# Replacement by replacement: a nanobody on a flavodoxin-like protein

A glutamate stands on a helix of this target, and a nanobody loop settles over it with a tyrosine, an isoleucine and a serine. Around it lie a glutamine, an alanine and a small glycine, and beside the helix runs a strand carrying both acidic and hydrophobic residues. What should a binder place against such a mixed surface?

The target is a flavodoxin-like domain-containing protein from Beggiatoa, possibly one domain of a longer protein. The binder is a nanobody, a single antibody domain that binds mainly through three loops, CDR1 to CDR3. Nothing here was measured in a lab: the structures are computed, and each effect is judged by how a structure prediction model scores the interface.

Target sequence: MKKKVLITYASRAGSTQGIAQAIGEVFVRHEADVEVRFILDIKDIQTYDIVIIGSPIRDMAWLPEAIRFINIQQQALKHKKVAYFIVGMTLRENTPENCETALHVLDPIKQILQPIDIGLFAGALLRDKRLKFIWWFIAKITGLPDGDFRNFHLVREWADQLAKRLLQEESVPNIAEVSTLQTEK

Starting nanobody: QVQLQESGGGLVQAGGSLRLSCATSTHTSSLAALAWFRQAPGKEREFVAVLYGISGYTDYANSVKNRFTISRDNAKNTVYLQMNSLKPEDTAVYYCAANQYVVRGDRSEKYENWGQGTQVTVSS

The two are predicted to dock like this:
């Protein structure tokens, strides 16, 4: 029986949707029953075996709707295989410091629900061409670069390894089982 | 709402070739899944081919592998199905389908946008 996988994401600027869809394409190639959906369009997750949840970083936090989704769904998610992914412009420079900073954004959320894995990906500022001079001036003033820094090879590689881990029967415990394994000593 | 219009169907002899086109009302680069399905008289609609928008990955029904090729031209906002080595069993109405989200591409119920269909008839 094929595993049912939900990949859901919060977004403001649209760059997270493309990353979520690339993850979805990898899971389709591993023959999973895949749904990719914007997080505010999700009402019920009961039928999914695997849930992958992503958000960009805004103001050193995930978007509020991603946090709310995990809070609302936490009882259902505890019985599922859960992974997160983070999208951030600082991750265009993949230093240990930038990765550590991005991971700490998830500290409050890990207290609610510990994931099996976390993906770290660079984002994009995808812009209306009519406003190009305005965005150029904003980038000059703020130091926030415009452009598309997403590395879809890294996204696909992470998703491929995750799919191999999660779609093998009895090879990856659910979140409750992972907690049990960590505390057996 | 994405509008899809198929063209290029017709009558062809067995062993022949035909290329179907599907014009889209939006940029094909913004569509996450692009697919062809077909329906023969008295049969259920069946999967033919899918193209995924981010990677360009394609997949095919076993009955058409190595004979049919799905492709797209984003400059023309058009999806193609090249059909080679046609057989009488390929006779059907062919439908273009598209979705803005990645879905399991062989499941017709997952697609939100459909064309009207174009008839392909393969004579022996």
């Amino acid at each position: 029986m094929k595993k049912k996988v939900l990949i859901t994401y919060a977004s403001r600027a649209g760059s997270t949707q493309g990353i979520a869809q690339a993850i979805g394409e990898v899971f389709v190639r591993h023959e999973a029953d895949v749904e990719v959906r914007f997080i505010l369009d999700i009402k019920d997750i009961q039928t999914y075996d695997i849930v992958i949840i992503g958000s960009p970083i805004r103001d050193m936090a995930w978007l509020p709707e991603a946090i709310r989704f995990i809070n609302i769904q936490q009882q259902a998610l505890k019985h599922k295989k859960v992974a997160y992914f983070i999208v951030g412009m600082t991750l265009r420079e993949n230093t240990p410091e930038n990765c550590e900073t991005a991971l700490h954004v998830l500290d409050p959320i890990k207290q609610i629900l510990q994931p099996i894995d976390i993906g770290l990906f660079a984002g994009a500022l995808l812009r209306d061409k009519r406003l190009k001079f305005i965005w150029w001036f904003i980038a000059k003033i703020t130091g926030l670069p415009d452009g598309d820094f997403r590395n879809f090879h890294l996204v696909r590689e992470w998703a491929d390894q995750l799919a191999k881990r999660l779609l093998q029967e009895e090879s990856v415990p659910n979140i409750a089982e992972v907690s049990t394994l960590q505390t057996e000593k | 709402q994405v509008q899809l219009q198929e063209s290029g169907g017709g009558l062809v002899q067995a062993g022949g070739s035909l290329r179907l086109s599907c014009a889209t009302s939006t940029h094909t680069s913004s569509l996450a899944a692009l697919a062809w399905f077909r329906q023969a008289p008295g049969k259920e609609r069946e999967f033919v081919a899918v193209l995924y928008g981010i990677s360009g990955y394609t997949d095919y029904a076993n009955s058409v592998k190595n004979r049919f090729t799905i492709s797209r031209d984003n400059a023309k906002n058009t999806v193609y199905l090249q059909m080679n080595s046609l057989k009488p069993e390929d006779t059907a109405v062919y439908y273009c389908a598209a979705n803005q989200y990645v879905v399991r591409g062989d499941r017709s119920e997952k697609y939100e946008n459909w064309g009207q269909g174009t008839q392909v008839t393969v004579s022996s």

Residues are numbered sequentially along each chain, not by an antibody scheme. The glutamate is target Glu25. In the starting model, binder Tyr52, Ile54 and Ser55 in CDR2 meet it, while Tyr57 lies against target Arg29. In CDR3, Tyr101 and Val102 cover target Val36, Arg104 sits near target Lys2, and Lys110 forms salt bridges with target Asp33 and Glu35. Each trial edits the incumbent, the best design so far.

## Trial 1: G53H

Can a larger, polar ring help where CDR2 has no side chain? Gly53 sits between Tyr52 and Ile54 and only grazes target Glu25. The replacement is G53H.

Result: The variant ranks better, and His53 joins the incumbent. Yet the modelled contact hardly changes, since His53 also just grazes Glu25. The contacts don't explain the gain.

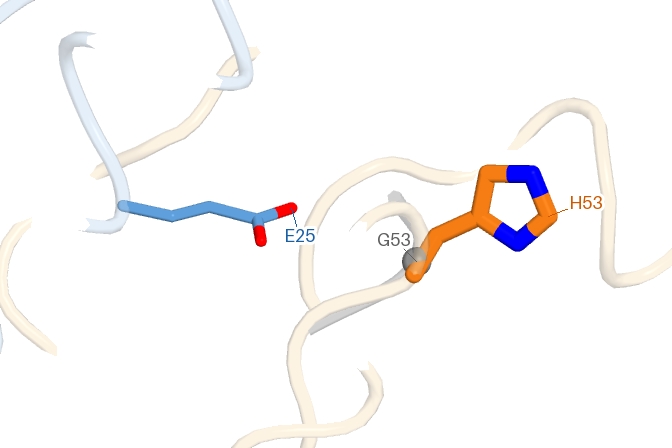
G53H beside target Glu25, with the old side chain in gray, the new one in orange and the target in blue. Dashes in these pictures mark polar contacts in a single prediction; some don't hold up in repeat predictions, and the text doesn't count them.

## Trial 2: Y101Q

Does this part of CDR3 prefer an aromatic ring or a polar chain? Tyr101 lies against target Tyr9, Val36 and Arg37. The replacement is Y101Q.

Result: Predicted binding is improved, and Gln101 is carried forward. It hydrogen-bonds to target Tyr9 and Gln21 while still resting on Val36, although neighboring Gln100 loses a backbone hydrogen bond to Gln21. Probably the polar side chain suits this mixed patch by pairing with its polar groups.

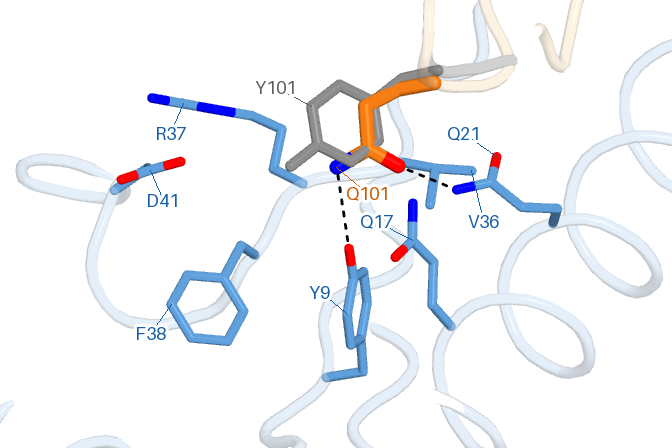
Y101Q near target Tyr9, Gln21, Val36 and Arg37.

## Trial 3: V102W

How much bulk can the middle of CDR3 hold? Val102 nestles against target Gln21, Gly24, Glu25 and Val36, and its backbone bonds to Gln21 and Val36. The replacement is V102W.

Result: The variant ranks far worse, so Val102 stays. The model no longer settles on a reliable arrangement, which leaves no new contacts to read. Tryptophan is much larger than valine, and the likely reason is that it doesn't fit in this space.

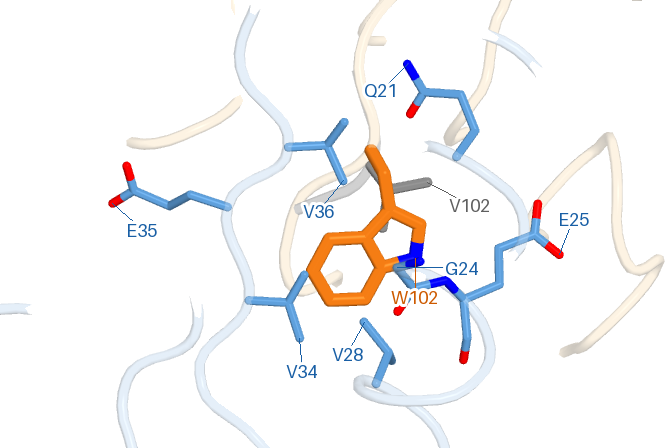
V102W, laid onto the earlier pose, near target Gln21, Gly24, Glu25 and Val36.

## Trial 4: Y52K, Y57L, V102I, R104M

What happens when both loops change together? Tyr52 covers target Glu25 and Val28, Tyr57 lies on Arg29, Val102 fills its place by Gly24 and Val36, and Arg104 sits close to the like-charged Lys2. The replacements are Y52K, Y57L, V102I and R104M.

Result: Together they are predicted to destabilize the complex by a large margin, and none is kept. The binding pose is too uncertain to show what the new residues do. Two aromatic rings are lost at once, which may matter, but this trial can't divide the blame.

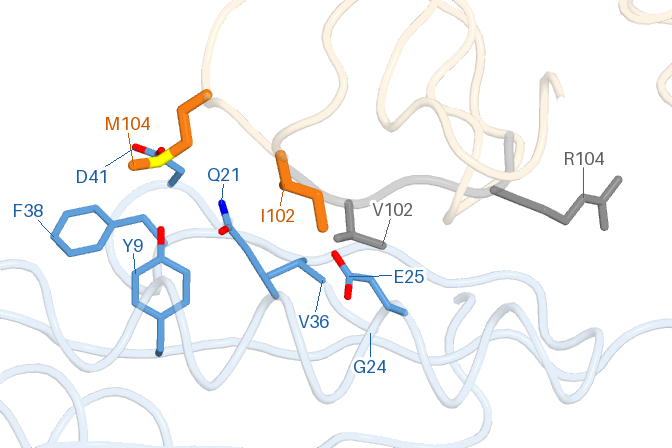
V102I and R104M, with target Gln21, Gly24, Glu25 and Val36 among the residues drawn.

## Trial 5: S108R

Does a positive charge further along CDR3 find a partner on the acidic strand? Ser108 has no steady contact with the target. The replacement is S108R.

Result: Predicted binding is essentially unchanged, and the incumbent keeps Ser108. Arg108 finds no steady contact either. Elsewhere Arg104 gains a backbone hydrogen bond with target Val34, and Lys110 leans on Glu35, but these shifts bring no clear benefit.

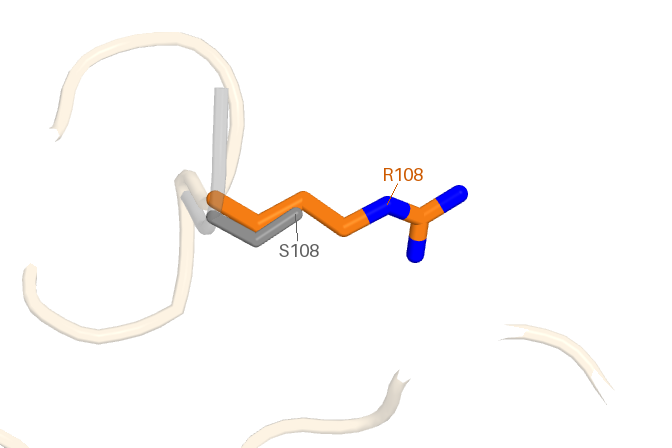
S108R, with no target residue close enough to be drawn.

## Trial 6: H53S, I54S, Q100D, S108R

Should CDR2 meet the helix with grease or with small polar groups? His53 grazes target Glu25. Ile54 rests on Ala22, Glu25 and Phe152, with a backbone hydrogen bond to Glu25. Gln100 skims Gln17 and Gln21, and Ser108 touches nothing steadily. The replacements are H53S, I54S, Q100D and S108R.

Result: The set ranks better, and all four are carried forward. Ser54 gives up Phe152 but hydrogen-bonds to target Arg156 while keeping its backbone bond to Glu25. The other three sites keep much the same contacts as before. A small hydroxyl that can pair with Arg156 may contribute, though the gain belongs to the group.

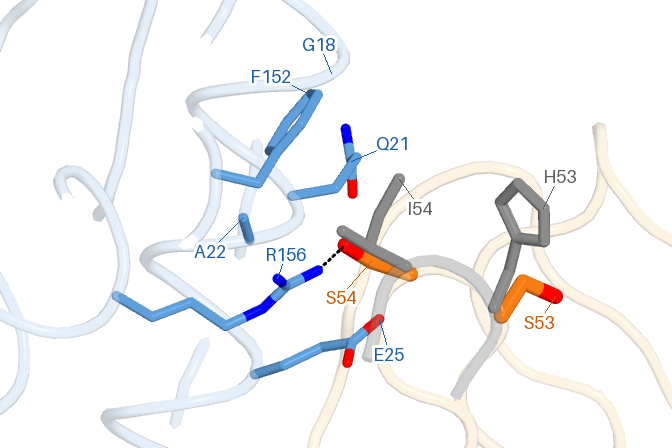
I54S and H53S near target Ala22, Glu25, Phe152 and Arg156.

## Trial 7: L34M, R104T

Is a charge useful beside Lys2? Arg104 lies against target Lys2 and Asp33, and its backbone pairs with Val34. Leu34, in CDR1, has no steady target contact. The replacements are L34M and R104T.

Result: The pair is predicted to stabilize the complex, and both residues join the incumbent. Thr104 keeps the backbone pairing with Val34, and its side chain hydrogen-bonds to the backbone of target Ala32 and Val34. Removing a positive charge from beside Lys2 plausibly helps, but Met34 changed at the same time and its share is unknown.

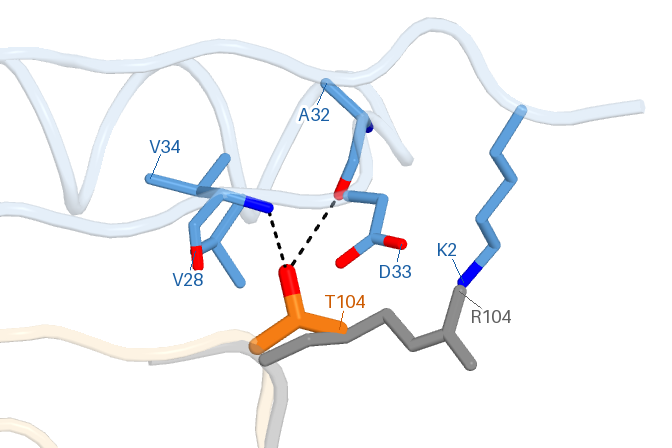
R104T near target Lys2, Ala32, Asp33 and Val34.

## Trial 8: Y52A

What is the ring of Tyr52 worth by itself? It covers target Glu25 and Val28 on the helix. The replacement is Y52A, which leaves only a methyl group.

Result: Predicted binding is sharply reduced, and Tyr52 stays. The model can't place the variant with confidence. Since this is the only edit, the loss points to the side chain itself, probably because alanine is too small to cover the helix.

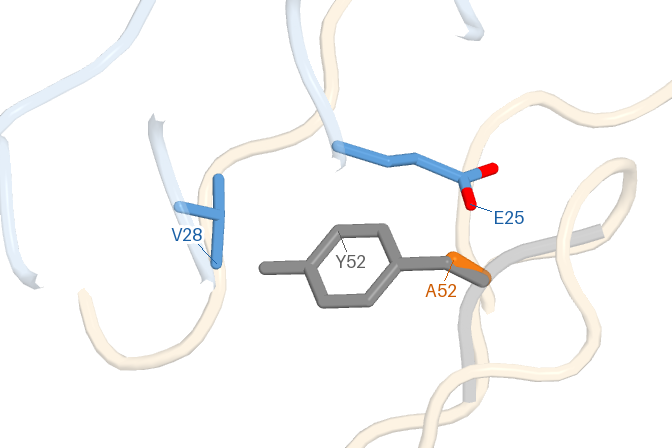
Y52A, laid onto the earlier pose, near target Glu25 and Val28.

## Trial 9: S54I

With the other edits in place, does position 54 still favor serine? Ser54 touches target Ala22 and Glu25, and hydrogen-bonds to Arg156. The replacement, S54I, restores the starting residue.

Result: The variant ranks worse, so Ser54 stays. Ile54 still lies on Ala22 and Glu25 and keeps the backbone bond to Glu25, but the bonds to Arg156 are gone, and a new backbone bond from Asp100 to Gln21 doesn't make up for them. The likely reason is that isoleucine's side chain can't hydrogen-bond.

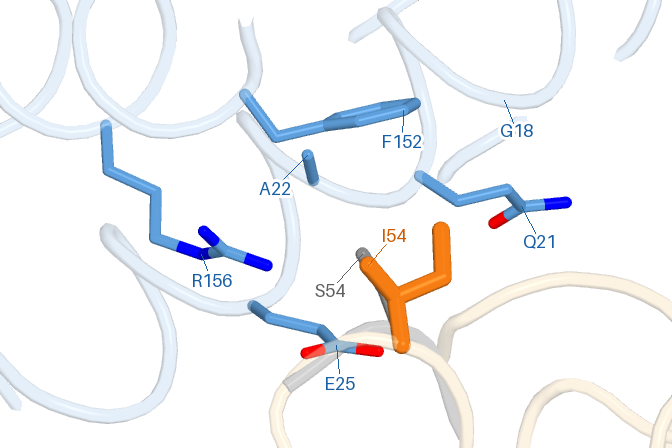
S54I near target Ala22, Glu25, Phe152 and Arg156.

## Trial 10: D106N

Does a negative charge matter at the edge of CDR3? Asp106 comes only loosely near target Lys2. The replacement, D106N, keeps a similar size but drops the charge.

Result: Predicted binding is reduced, and Asp106 stays. Asn106 has no steady contact with the target, and Val102 loses its touch on Glu25. A weakened attraction to the positive Lys2 is a reasonable guess.

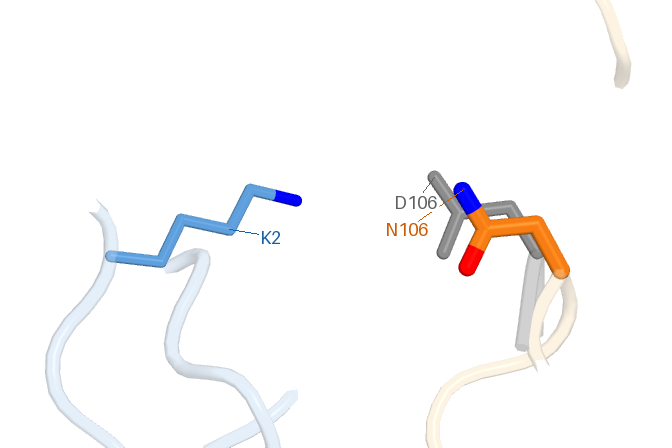
D106N near target Lys2.

## Trial 11: Y52Q, S53P, S54Y, V102P

Can the residues over the helix be rebuilt as a group? Tyr52 covers target Glu25 and Val28, Ser53 grazes Glu25, Ser54 bonds to Arg156, and Val102 sits by Gly24 with backbone bonds to Gln21 and Val36. The replacements are Y52Q, S53P, S54Y and V102P.

Result: The group ranks far worse, and the incumbent is unchanged. No dependable pose emerges. Proline lacks the backbone N–H that other residues can offer for hydrogen bonding, a possible problem at position 102, but four simultaneous edits leave the cause open.

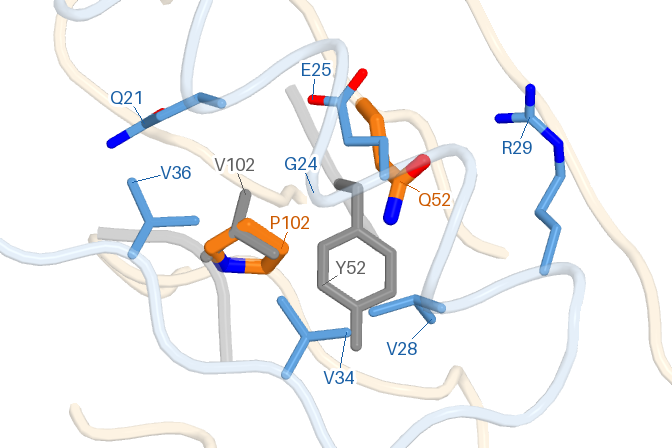
V102P and Y52Q, with target Gln21, Gly24, Glu25, Val28 and Val36 among the residues drawn.

## Trial 12: S55L

Would more hydrophobic surface help next to Ser54? Ser55 hydrogen-bonds to target Glu25 through both its backbone and its side chain. The replacement is S55L.

Result: The variant ranks worse, and Ser55 stays. Leu55 gains contact with Ala22 and Arg156 and keeps the backbone bond to Glu25, but the side-chain bond is lost, as is Ser54's bond to Arg156. The extra greasy contact apparently doesn't repay the lost polar pairing.

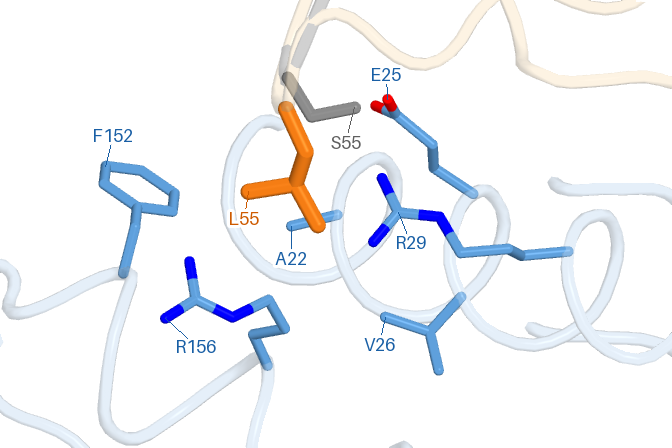
S55L near target Ala22, Glu25 and Arg156.

## Trial 13: S54Y, S55N, Q101L, T104Q

Do the polar positions tolerate other sizes and characters? Ser54 bonds to target Arg156, Ser55 to Glu25, Gln101 to Tyr9 and Gln21, and Thr104 to the backbone of Ala32 and Val34. The replacements are S54Y, S55N, Q101L and T104Q.

Result: Together they are predicted to destabilize the complex severely, and none is kept. The new contacts can't be read from such an unsure model. Leucine can't replace glutamine's hydrogen bonds, but no single edit can be singled out.

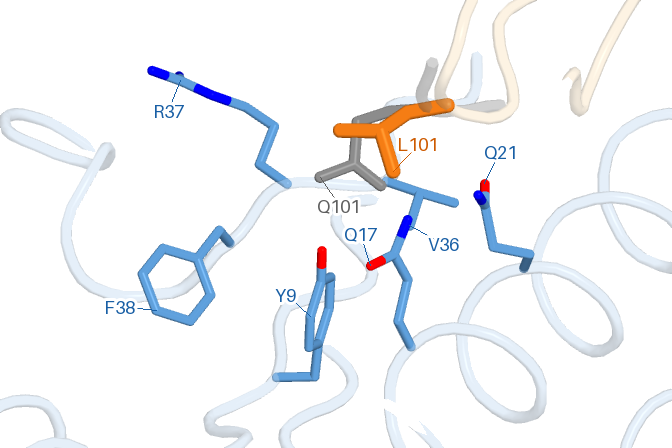
Q101L near target Tyr9, Gln21 and Val36.

## Trial 14: S54D, D100F, V102I, R107H

Could an acid at position 54 make more of Arg156? Ser54 already hydrogen-bonds there and touches Glu25. Asp100 skims target Gln17 and Gln21, Val102 rests by Gly24 and Val36, and Arg107 forms a salt bridge with Asp33. The replacements are S54D, D100F, V102I and R107H.

Result: The set ranks far worse and is dropped. Asp54 does form a salt bridge with Arg156, but it also brings a negative charge close to Glu25. Ile102 keeps all of valine's contacts, and His107 holds Asp33 by a hydrogen bond instead of the salt bridge. Repulsion at Glu25 may contribute, though the edits aren't separated.

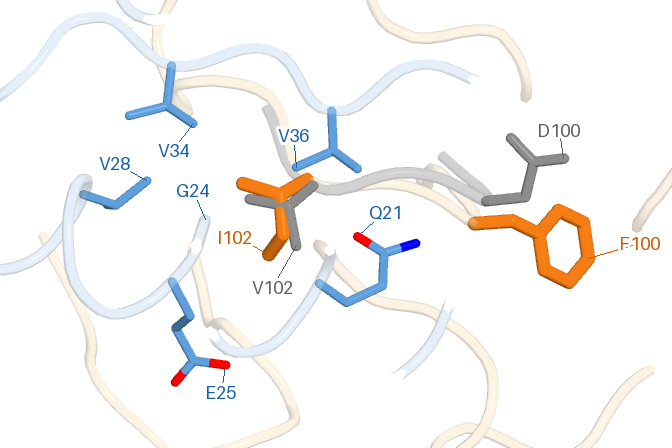
V102I and D100F near target Gln21, Gly24, Glu25 and Val36.

## Trial 15: A32R

Is there room for a long, charged chain in CDR1? Ala32 rests against target Gln21. The replacement is A32R.

Result: Predicted binding falls sharply, and Ala32 stays. Arg32 still lies against Gln21, while Ser54 loses its contact with Glu25. The bulk of arginine may disturb the neighboring fit, but the contacts account for only part of so large a drop.

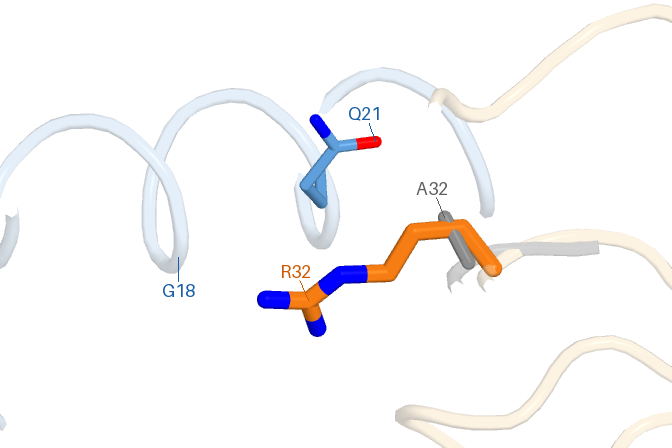
A32R near target Gln21.

## Trial 16: Y52R, S54N, G56R, R107F

What if positive charge moves from CDR3 to CDR2, facing Glu25? Tyr52 covers target Glu25 and Val28, Ser54 bonds to Arg156, Gly56 grazes Glu25, and Arg107 pairs with Asp33. The replacements are Y52R, S54N, G56R and R107F.

Result: The combination ranks far worse, and the incumbent stands. The model commits to no clear pose. Phenylalanine can't form Arg107's salt bridge, but that is one of several losses that could matter.

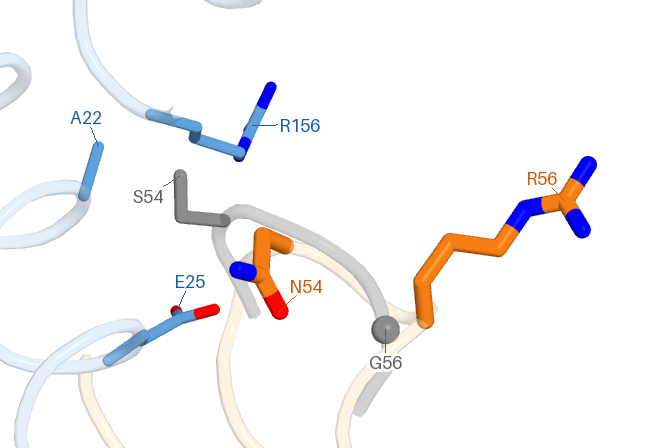
S54N and G56R, laid onto the earlier pose, near target Ala22, Glu25 and Arg156.

## Trial 17: Y52D

How does a negative charge fare in place of the ring of Tyr52, which covers target Glu25 and Val28? The replacement is Y52D.

Result: The complex is predicted to be strongly destabilized, and Tyr52 stays. Again the pose is unreliable. Aspartate is small and carries the same charge as Glu25, so lost cover and repulsion are both plausible.

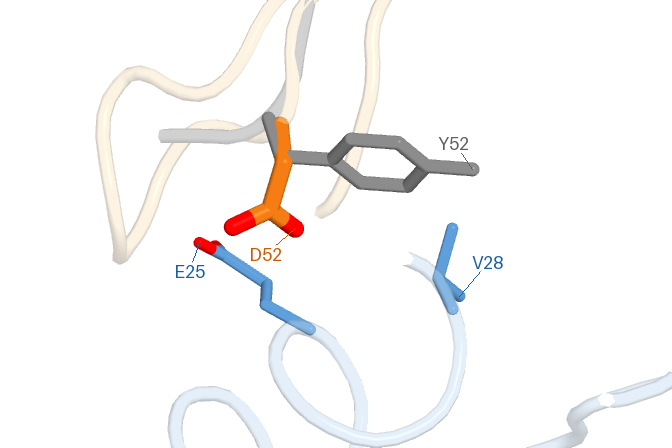
Y52D, laid onto the earlier pose, near target Glu25 and Val28.

## Trial 18: S54W, T104S

Can a broad ring at position 54 reach across to Phe152? Ser54 touches target Ala22 and Glu25 and bonds to Arg156, while Thr104 bonds to the backbone of Ala32 and Val34. The replacements are S54W and T104S.

Result: The pair ranks far worse, and neither is kept. Trp54 does reach Phe152, but loses the bonds to Arg156. Ser104 keeps all of threonine's hydrogen bonds. Suspicion therefore falls on the bulky tryptophan, without proof.

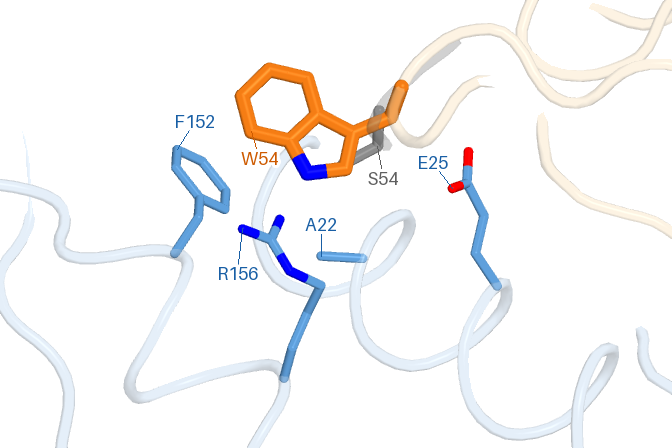
S54W near target Ala22, Glu25, Phe152 and Arg156.

## The final design

The overall best is the incumbent from trial 7. It differs from the start by L34M, G53S, I54S, Q100D, Y101Q, R104T and S108R, and ranks far better in the predictions.

Final nanobody: QVQLQESGGGLVQAGGSLRLSCATSTHTSSLAAMAWFRQAPGKEREFVAVLYSSSGYTDYANSVKNRFTISRDNAKNTVYLQMNSLKPEDTAVYYCAANDQVVTGDRREKYENWGQGTQVTVSS

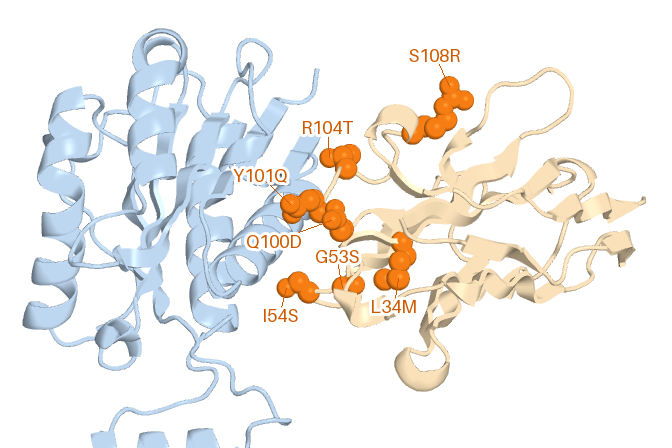
The whole final complex, with the target in pale blue, the binder in pale orange and the changed side chains as orange spheres.

## What this target wants from a binder

Over the helix, the predictions favor a tyrosine at position 52 to cover Glu25 and Val28. Alanine and aspartate each fail there alone, and lysine, glutamine and arginine fail in groups. Next to it, they favor small hydroxyl side chains: serine at 54, reaching Arg156, and serine at 55, bonding to Glu25. Isoleucine at 54 and leucine at 55 each rank worse alone. Larger or acidic residues at 54 appear only in losing combinations, so the case against them is weaker.

In CDR3, valine at 102 suits the space by Gly24 and Val36, and tryptophan is clearly disfavored. Isoleucine can keep the same contacts, but was never tested alone. Glutamine at 101 is favored over tyrosine, pairing with Tyr9 and Gln21. Threonine at 104 looks better than arginine near Lys2, though it arrived together with L34M. Aspartate at 106 is worth keeping, and Arg107 and Lys110 offer positive charge to the acidic Asp33 and Glu35. In CDR1, alanine at 32 should stay small.

What the predictions warn against is bulk in the close-fitting places, greasy side chains where serine makes hydrogen bonds, and the loss of Tyr52. More contact isn't always better: leucine at 55 touches more of the target and still ranks worse. Whether the final design binds at all remains to be tested.